The target is a DUF2934 domain-containing protein from Chromatiaceae, a family of purple sulfur bacteria; DUF marks a domain of unknown function, and the sequence here may be one domain of the protein. The binder is a nanobody, a single antibody domain that meets its target mainly through three loops, CDR1, CDR2 and CDR3. The complexes here are computer models, and the effects on binding are predictions made from those models, not laboratory measurements.

Target sequence: MNVDPNDSPTPEQRHEMIEIAAYYLAECRGFSSEEAESDWFAAERVIDALIAERRLDRSMERERRSVAIRNALVIQES

Starting nanobody: QVKLQESGGGLVQPGESLTLSCAVSVRIFSTALLGWYRQAPGKQREMVASISVTGLINYLDSVKGRFTVSRDNTKNTVKLQMNSLKPEDTAIYYCNAGRFGGPRLVDYWGQGTQVTVSS

Computed backbone of the complex, before any changes:
Amino acid sequence: MNVDPNDSPTPEQRHEMIEIAAYYLAECRGFSSEEAESDWFAAERVIDALIAERRLDRSMERERRSVAIRNALVIQES
Amino acid sequence: QVKLQESGGGLVQPGESLTLSCAVSVRIFSTALLGWYRQAPGKQREMVASISVTGLINYLDSVKGRFTVSRDNTKNTVKLQMNSLKPEDTAIYYCNAGRFGGPRLVDYWGQGTQVTVSS
């Protein structure tokens, strides 16, 4: 055990957060398999930034997590 | 494990109504494009209705004005209200969730519920 386990999302939680972020990016672009990979990696960058900024953590409820992610994506798009 | 389970299908007369319901696991419900597809014997599966997490809705042209898709965030269900049913609506109706499972979009399907409209 070598990282702040009470603050940082687990690898499984991180993956789920990327799924959420990728969904919102795809929704904005009109869901396309051709853009899916690009949306995924853009989502990964956003999620990792939010984790580094401590805006996503291990204990956050799923709904609040989704709201935080959506809000971050709106800022990034503008 | 991902679960989508449909209910509400049946046999009806032309002009009658049915409501289909789909229970969606909590993990999927808030992270997927949800919708309904149908497949008649010998035909390709076709999208009937979809509803996004933010409430964007699309319909197959032939069902517009007759079918209404909705989501219930408290029960994690998506519903399809089917009014003015016609024999051509006869099909197996599938609940669908399109979501990321990695860098690709993946579709998840229920087992289907039969809707039969007498000819």
């Amino acid at each position: 055990m070598n990282v702040d386990p009470n603050d940082s999302p687990t690898p499984e939680q991180r993956h789920e957060m990327i799924e959420i972020a990728a969904y919102y990016l795809a929704e904005c672009r009109g869901f396309s398999s051709e853009e899916a990979e690009s949306d995924w990696f853009a989502a990964e960058r956003v999620i990792d930034a939010l984790i580094a900024e401590r805006r996503l953590d291990r204990s956050m409820e799923r709904e609040r997590r989704s709201v935080a992610i959506r809000n971050a994506l709106v800022i990034q798009e503008s | 494990q991902v679960k989508l389970q449909e209910s509400g299908g049946g046999l009806v007369q032309p002009g009658e109504s049915l409501t289909l319901s789909c229970a969606v696991s909590v993990r999927i419900f808030s992270t997927a494009l949800l919708g309904w597809y149908r497949q008649a014997p010998g035909k390709q599966r076709e999208m009937v209705a979809s509803i996004s997490v933010t409430g964007l809705i699309n319909y197959l042209d032939s069902v517009k004005g007759r079918f209404t898709v909705s989501r219930d965030n408290t029960k994690n269900t998506v519903k399809l209200q089917m009014n003015s049913l016609k024999p051509e609506d006869t099909a197996i109706y599938y609940c669908n969730a399109g979501r990321f499972g990695g860098p690709r979009l993946v579709d998840y399907w229920g087992q289907g519920t039969q809707v039969t409209v007498s000819s």

Residues are numbered sequentially along each chain, not by an antibody scheme. The target site is mostly helical. It mixes acidic residues (E19, E27, E37, D39, E63) with small or aromatic ones (A22, Y23, Y24, A26, A36, W40, F41), and F31 and S32 sit in a loop beside them. Each candidate below carries one or two swaps in the best design so far, and replaces that design only if predicted to bind better.

The first candidate is L56N + L105G. In the starting design, binder L56 in CDR2 lies against target E27, and L105 in CDR3 lies against A36. The predicted effect is strongly negative, so the start remains the best design so far. The model no longer places the interface reliably. Both swaps remove greasy surface, a plausible cause, but their shares can't be separated.

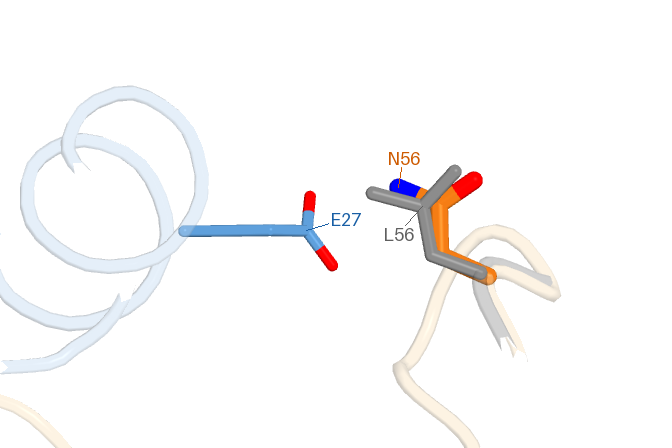
Close-up of L56N beside target E27, laid onto the earlier design's pose, with the old side chain gray, the new one orange and the target blue. Throughout, dashed lines are the polar contacts of just the one model drawn; some don't hold up in repeat predictions, and the text doesn't count them.

Next comes T54V + P103G. Binder T54, in CDR2, hydrogen-bonds to target E27; P103, in CDR3, shares a backbone-to-backbone hydrogen bond with E37 and rests on E37, W40 and F41. Predicted affinity falls sharply, and the swaps are dropped. Again no dependable placement emerges. Valine lacks threonine's hydroxyl and glycine has no side chain to cover W40, so either change could contribute.

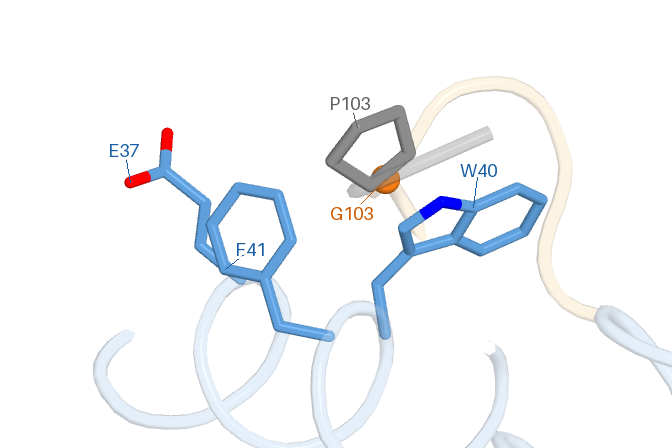
Close-up of P103G, with target E37, W40 and F41.

L105V stands alone. It trims the leucine that touches target A36 by one carbon while keeping it nonpolar. The swap is predicted to impair binding, plainly though not drastically, and the best design is unchanged. The new contacts can't be read with confidence; the shorter side chain may simply fill less space.

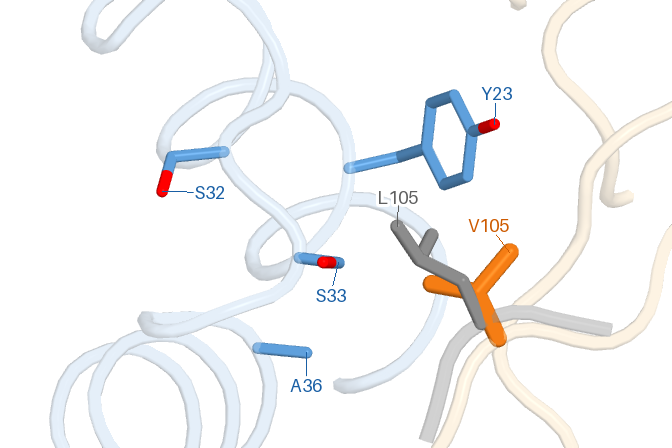
Close-up of L105V, with target Y23, S32, S33 and A36.

S52V + P103L touches both CDR2 and CDR3. Binder S52 hydrogen-bonds to target E27 and sits against it, while P103 holds its place over E37, W40 and F41. The pair is predicted to impair binding severely and goes no further. With no trustworthy interface to inspect, the likeliest suspects are the lost serine hydroxyl and the lost proline shape, together or singly.

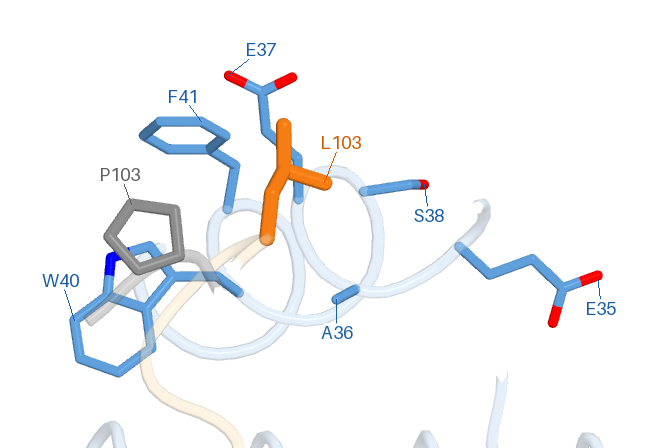
Close-up of P103L, laid onto the earlier design's pose, with target E35, A36, E37, S38, W40 and F41.

T31H + G101E alters two residues with little to do. Binder T31, in CDR1, only grazes target I20 and Y23; G101, in CDR3, skims H15 and E19. Predicted affinity rises, and both swaps carry forward. H31 now lies against I20, Y23 and Y24 and hydrogen-bonds to Y24, as suits a ring that is both aromatic and polar. E101, by contrast, puts a negative charge near the negative E19, and F100 loses its contact with E19. The histidine looks the likelier source of the gain, but the pair was never split.

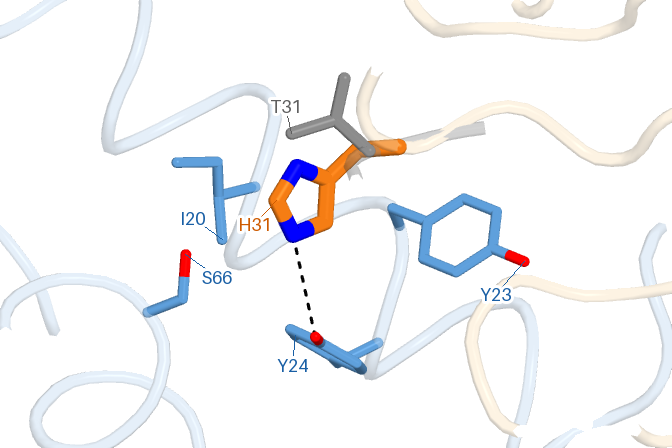
Close-up of T31H, with target I20, Y23, Y24 and S66.

F100Y + G102A follows, built on that new best design. Binder F100 fills a pocket lined by target A22, Y23, A26, A36 and W40, and G102 brushes H15 and W40. The predicted effect is strongly negative, so neither swap is kept. Y100 nonetheless keeps every one of those contacts and adds a hydrogen bond to D39. Elsewhere H31 bonds to S66, while P103 loses its backbone bond to E37. These contacts don't explain so large a drop.

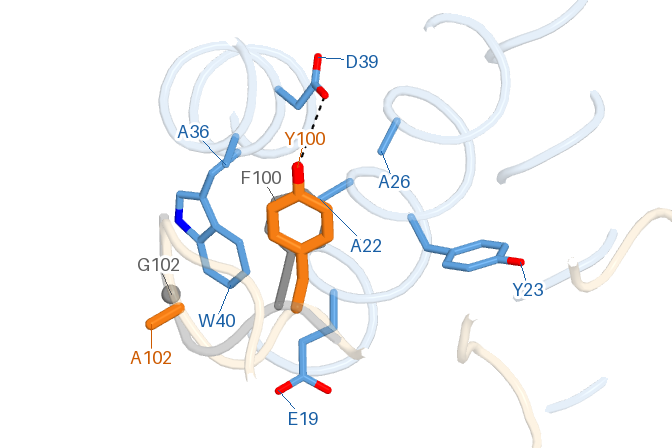
Close-up of F100Y and G102A, with target E19, A22, Y23, A26, A36, D39 and W40.

L33V + P103M changes two nonpolar residues into other nonpolar ones. Binder L33, in CDR1, leans on target F31; P103 keeps its backbone bond to E37 and covers E37 and W40. Predicted affinity drops heavily, and the best design stands. The model offers no reliable view of the result. Since greasiness is preserved at both positions, size and shape are likelier causes than polarity.

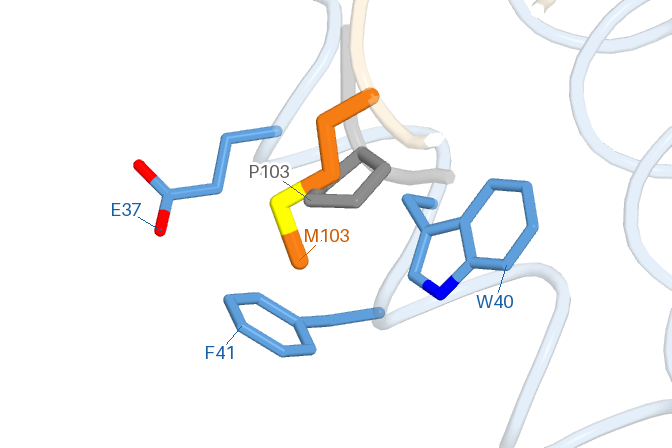
Close-up of P103M, with target E37, W40 and F41.

R27Y + G102I pairs a CDR1 arginine that has no steady target contact with the glycine that brushes target H15 and W40. The candidate is predicted to impair binding badly and is set aside. Y27 just reaches R62, and I102 makes only slight contact with W40. A32 and E101 gain backbone hydrogen bonds, to Y23 and H15, but P103 again loses its bond to E37. Bulk at position 102 may disturb the loop, though that remains a guess.

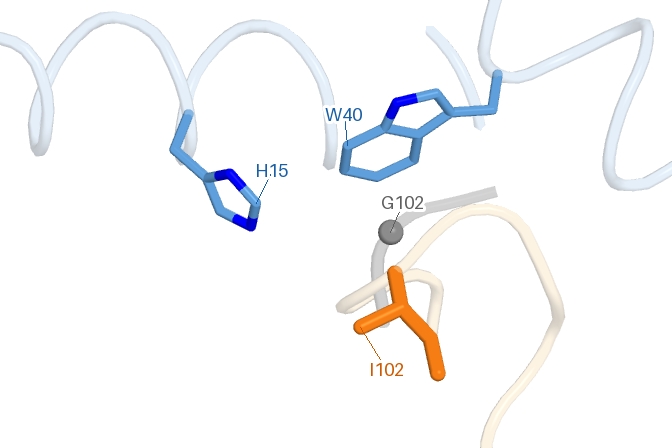
Close-up of G102I, with target H15 and W40.

S52M tests the CDR2 serine by itself. Its hydroxyl-bearing side chain hydrogen-bonds to target E27 and rests against it. The predicted effect is strongly negative, and serine stays. The interface can no longer be placed with confidence. Methionine is longer and has no hydroxyl to offer the acidic E27, which probably accounts for at least part of the loss.

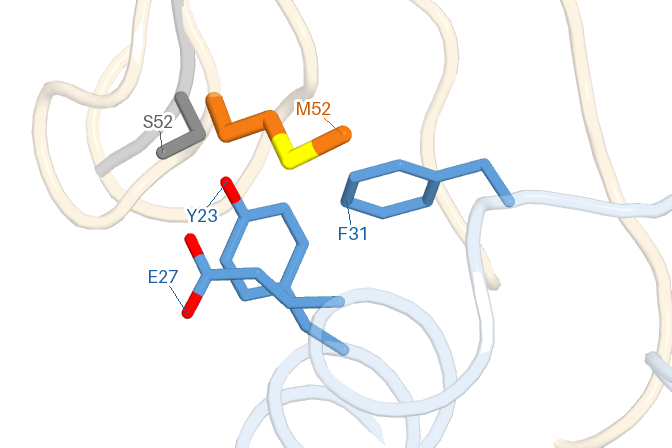
Close-up of S52M, laid onto the earlier design's pose, with target Y23, E27 and F31.

V53R stays in CDR2. Binder V53 lies on target Y23 and hydrogen-bonds to it through its backbone, so its side chain adds no polar contact. The swap is predicted to improve binding, and R53 joins the best design. It keeps the Y23 contacts, reaches Y24 with both packing and a hydrogen bond, and forms a salt bridge with E63. Its backbone also bonds to E27, and H31 shifts its hydrogen bond from Y24 to S66. A positive charge facing an acidic residue is the simplest explanation, and here no second swap clouds it.

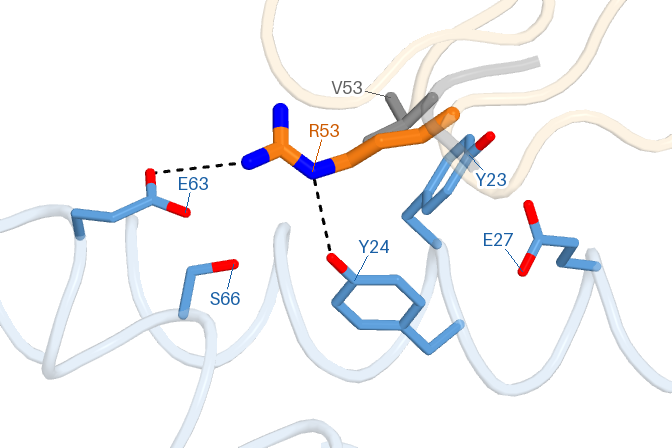
Close-up of V53R, with target Y23, Y24, E27, E63 and S66.

S52T returns to the serine that bonds to target E27, this time with a side chain that also carries a hydroxyl. Predicted affinity barely moves, so S52 is retained. T52 repeats the hydrogen bond and the contact with E27, and F100 gains a touch on D39. Keeping the hydroxyl probably keeps the interaction.

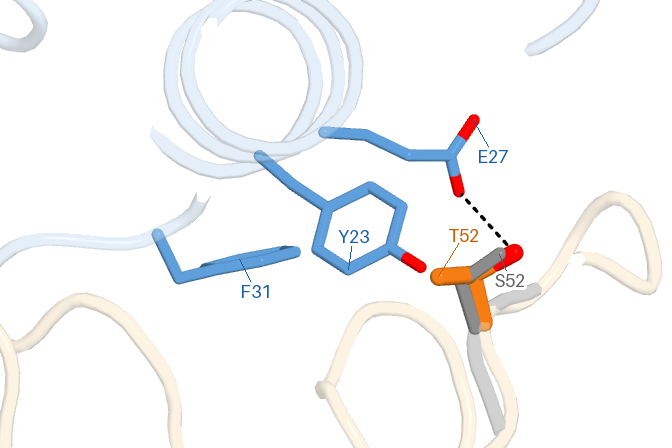
Close-up of S52T, with target Y23, E27 and F31.

R104H concerns a CDR3 arginine that just meets target A36. The predicted effect is neutral, and the best design keeps its arginine. H104 makes the same slight contact, while E101 no longer sits close to E19. A residue this marginal to the interface likely has little to lose.

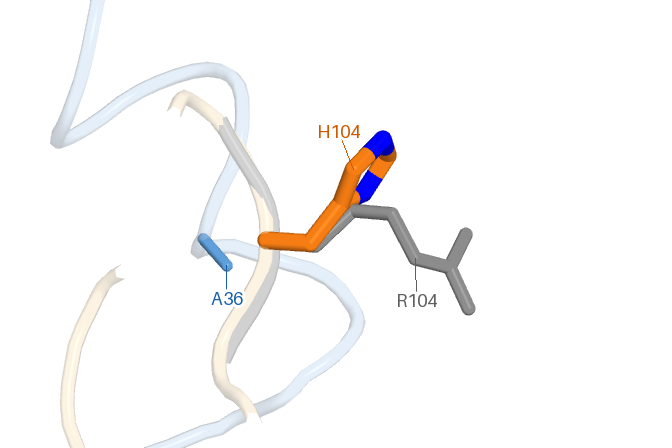
Close-up of R104H, with target A36.

F100V cuts down the phenylalanine that covers target A22, Y23, A26, A36 and W40. Surprisingly, predicted affinity stays about level, and F100 remains in the best design. V100 touches only A22; P103 loses its backbone bond to E37, and L105 moves from A36 to S33. Losing so many contacts should cost something, and the ones that remain don't show what makes up for it. Valine is at least still nonpolar.

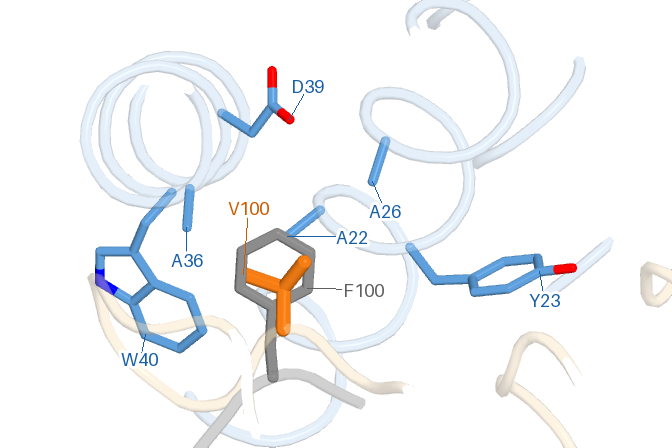
Close-up of F100V, with target A22, Y23, A26, A36, D39 and W40.

G102L + P103E changes two neighbors in CDR3: the glycine near target H15 and W40, and the proline seated on E37, W40 and F41. The pair is predicted to impair binding strongly and is not adopted. L102 gains real contact with H15 and W40, and E103 keeps both the backbone bond and the packing. Yet E103 also sets a negative charge beside the negative E37, a likely penalty, although the leucine may share the blame.

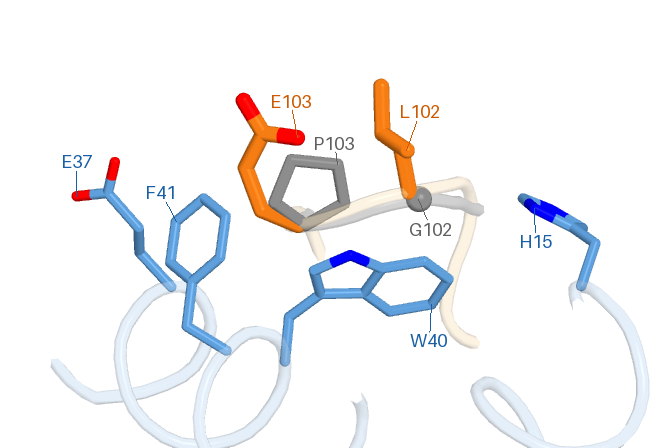
Close-up of P103E and G102L, with target H15, E37, W40 and F41.

F100E puts an acid where phenylalanine rests among target A22, Y23, A26, A36 and W40. Predicted affinity falls steeply, and phenylalanine stays. No dependable placement results. A charged side chain is a poor match for a largely nonpolar pocket, which probably explains the fall.

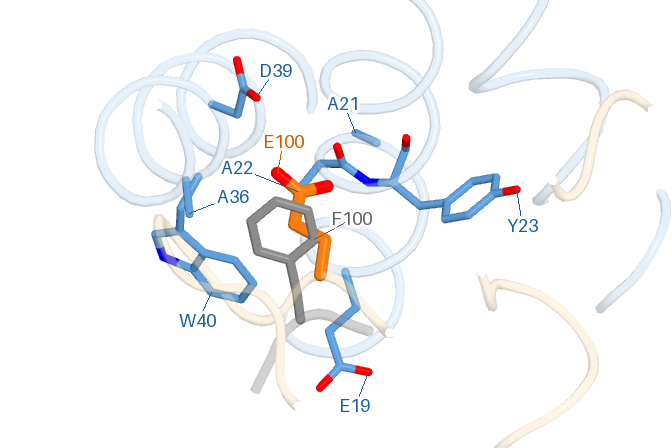
Close-up of F100E, laid onto the earlier design's pose, with target E19, A21, A22, Y23, A36, D39 and W40.

T54W + L105Y brings in two large aromatic side chains. Binder T54 hydrogen-bonds to target E27 through both side chain and backbone and also touches R70; L105 lies on A36. The predicted effect is strongly negative, and the swaps are discarded. The modelled interface becomes unreliable. Tryptophan lacks the hydroxyl and both newcomers are bulkier, so crowding is plausible at either position.

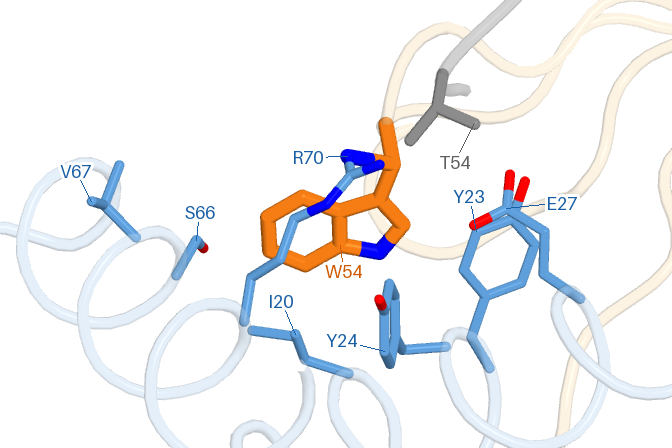
Close-up of T54W, with target I20, Y23, Y24, E27, S66, V67 and R70.

A32S + G98L edits a CDR1 alanine that lightly meets target Y23 and a CDR3 glycine with no steady contact. The pair is predicted to improve binding and becomes part of the best design. S32 still only grazes Y23, but L98 now lies against F31. Greasy surface meeting an aromatic ring is a reasonable source of the gain, though the swaps were not tested apart.

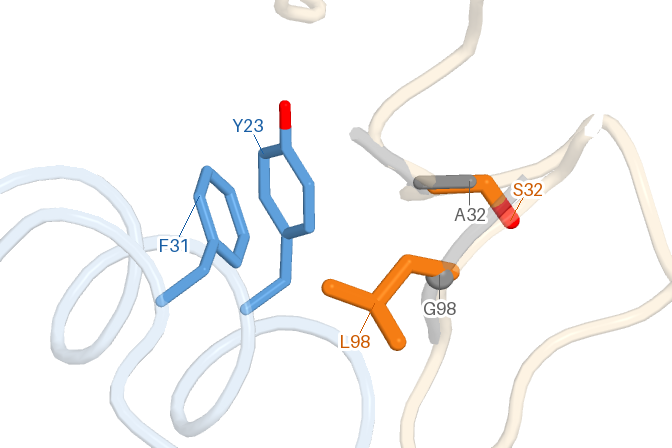
Close-up of A32S and G98L, with target Y23 and F31.

R99H replaces the CDR3 arginine that forms a salt bridge with target E19. Predicted affinity is essentially unchanged, so R99 stays. H99 makes only faint contact with E19, T54 loses its touch on R70 and L56 its touch on E27, while the backbone of R53 gains a bond to E27. The E19 salt bridge therefore seems to contribute little on balance.

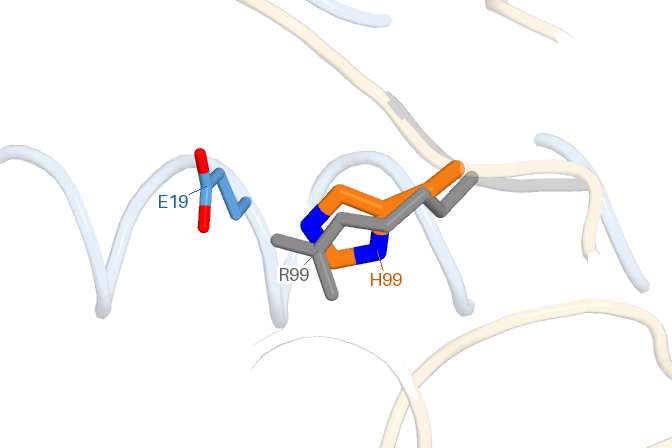
Close-up of R99H, with target E19.

The overall best design is the start plus T31H, G101E, V53R, A32S and G98L, and it is predicted to bind far better than the start.

Final nanobody: QVKLQESGGGLVQPGESLTLSCAVSVRIFSHSLLGWYRQAPGKQREMVASISRTGLINYLDSVKGRFTVSRDNTKNTVKLQMNSLKPEDTAIYYCNALRFEGPRLVDYWGQGTQVTVSS

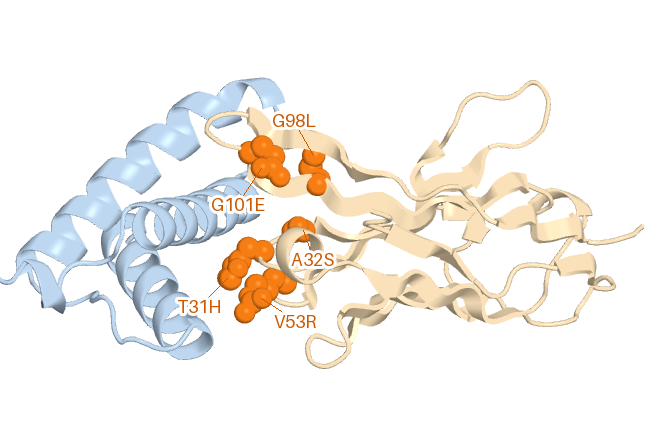
The whole final complex, with the target pale blue, the binder pale orange and the side chains that differ from the start shown as orange spheres.

Taken together, the predictions favor a binder that answers this site's acids with matching chemistry. Position 53 wants a long, positive side chain that can reach E63 and Y24, the clearest gain from a single swap. Position 52 wants a small hydroxyl residue facing E27: serine and threonine score alike, while methionine fails. Threonine at 54 appears to play a similar part, though both of its replacements came with other swaps. A positive charge near E19, at position 99, looks optional.

The nonpolar side of the site wants fitted, uncharged surface. Position 100 accepts phenylalanine or valine but not glutamate; tyrosine there was tried only alongside a change at 102. Leucine at 105 is favored over even the slightly smaller valine. Proline at 103 is best left alone, since glycine, leucine, methionine and glutamate all accompany large predicted losses, always with a partner swap. Glycine at 102 carries the same warning and the same doubt. Histidine at 31, against I20, Y23 and Y24, and leucine at 98, against F31, are promising, but each arrived with another swap. Above all, the predictions advise against putting acids beside E37 or in the pocket around A22 and W40, and against giving up the hydroxyl that faces E27.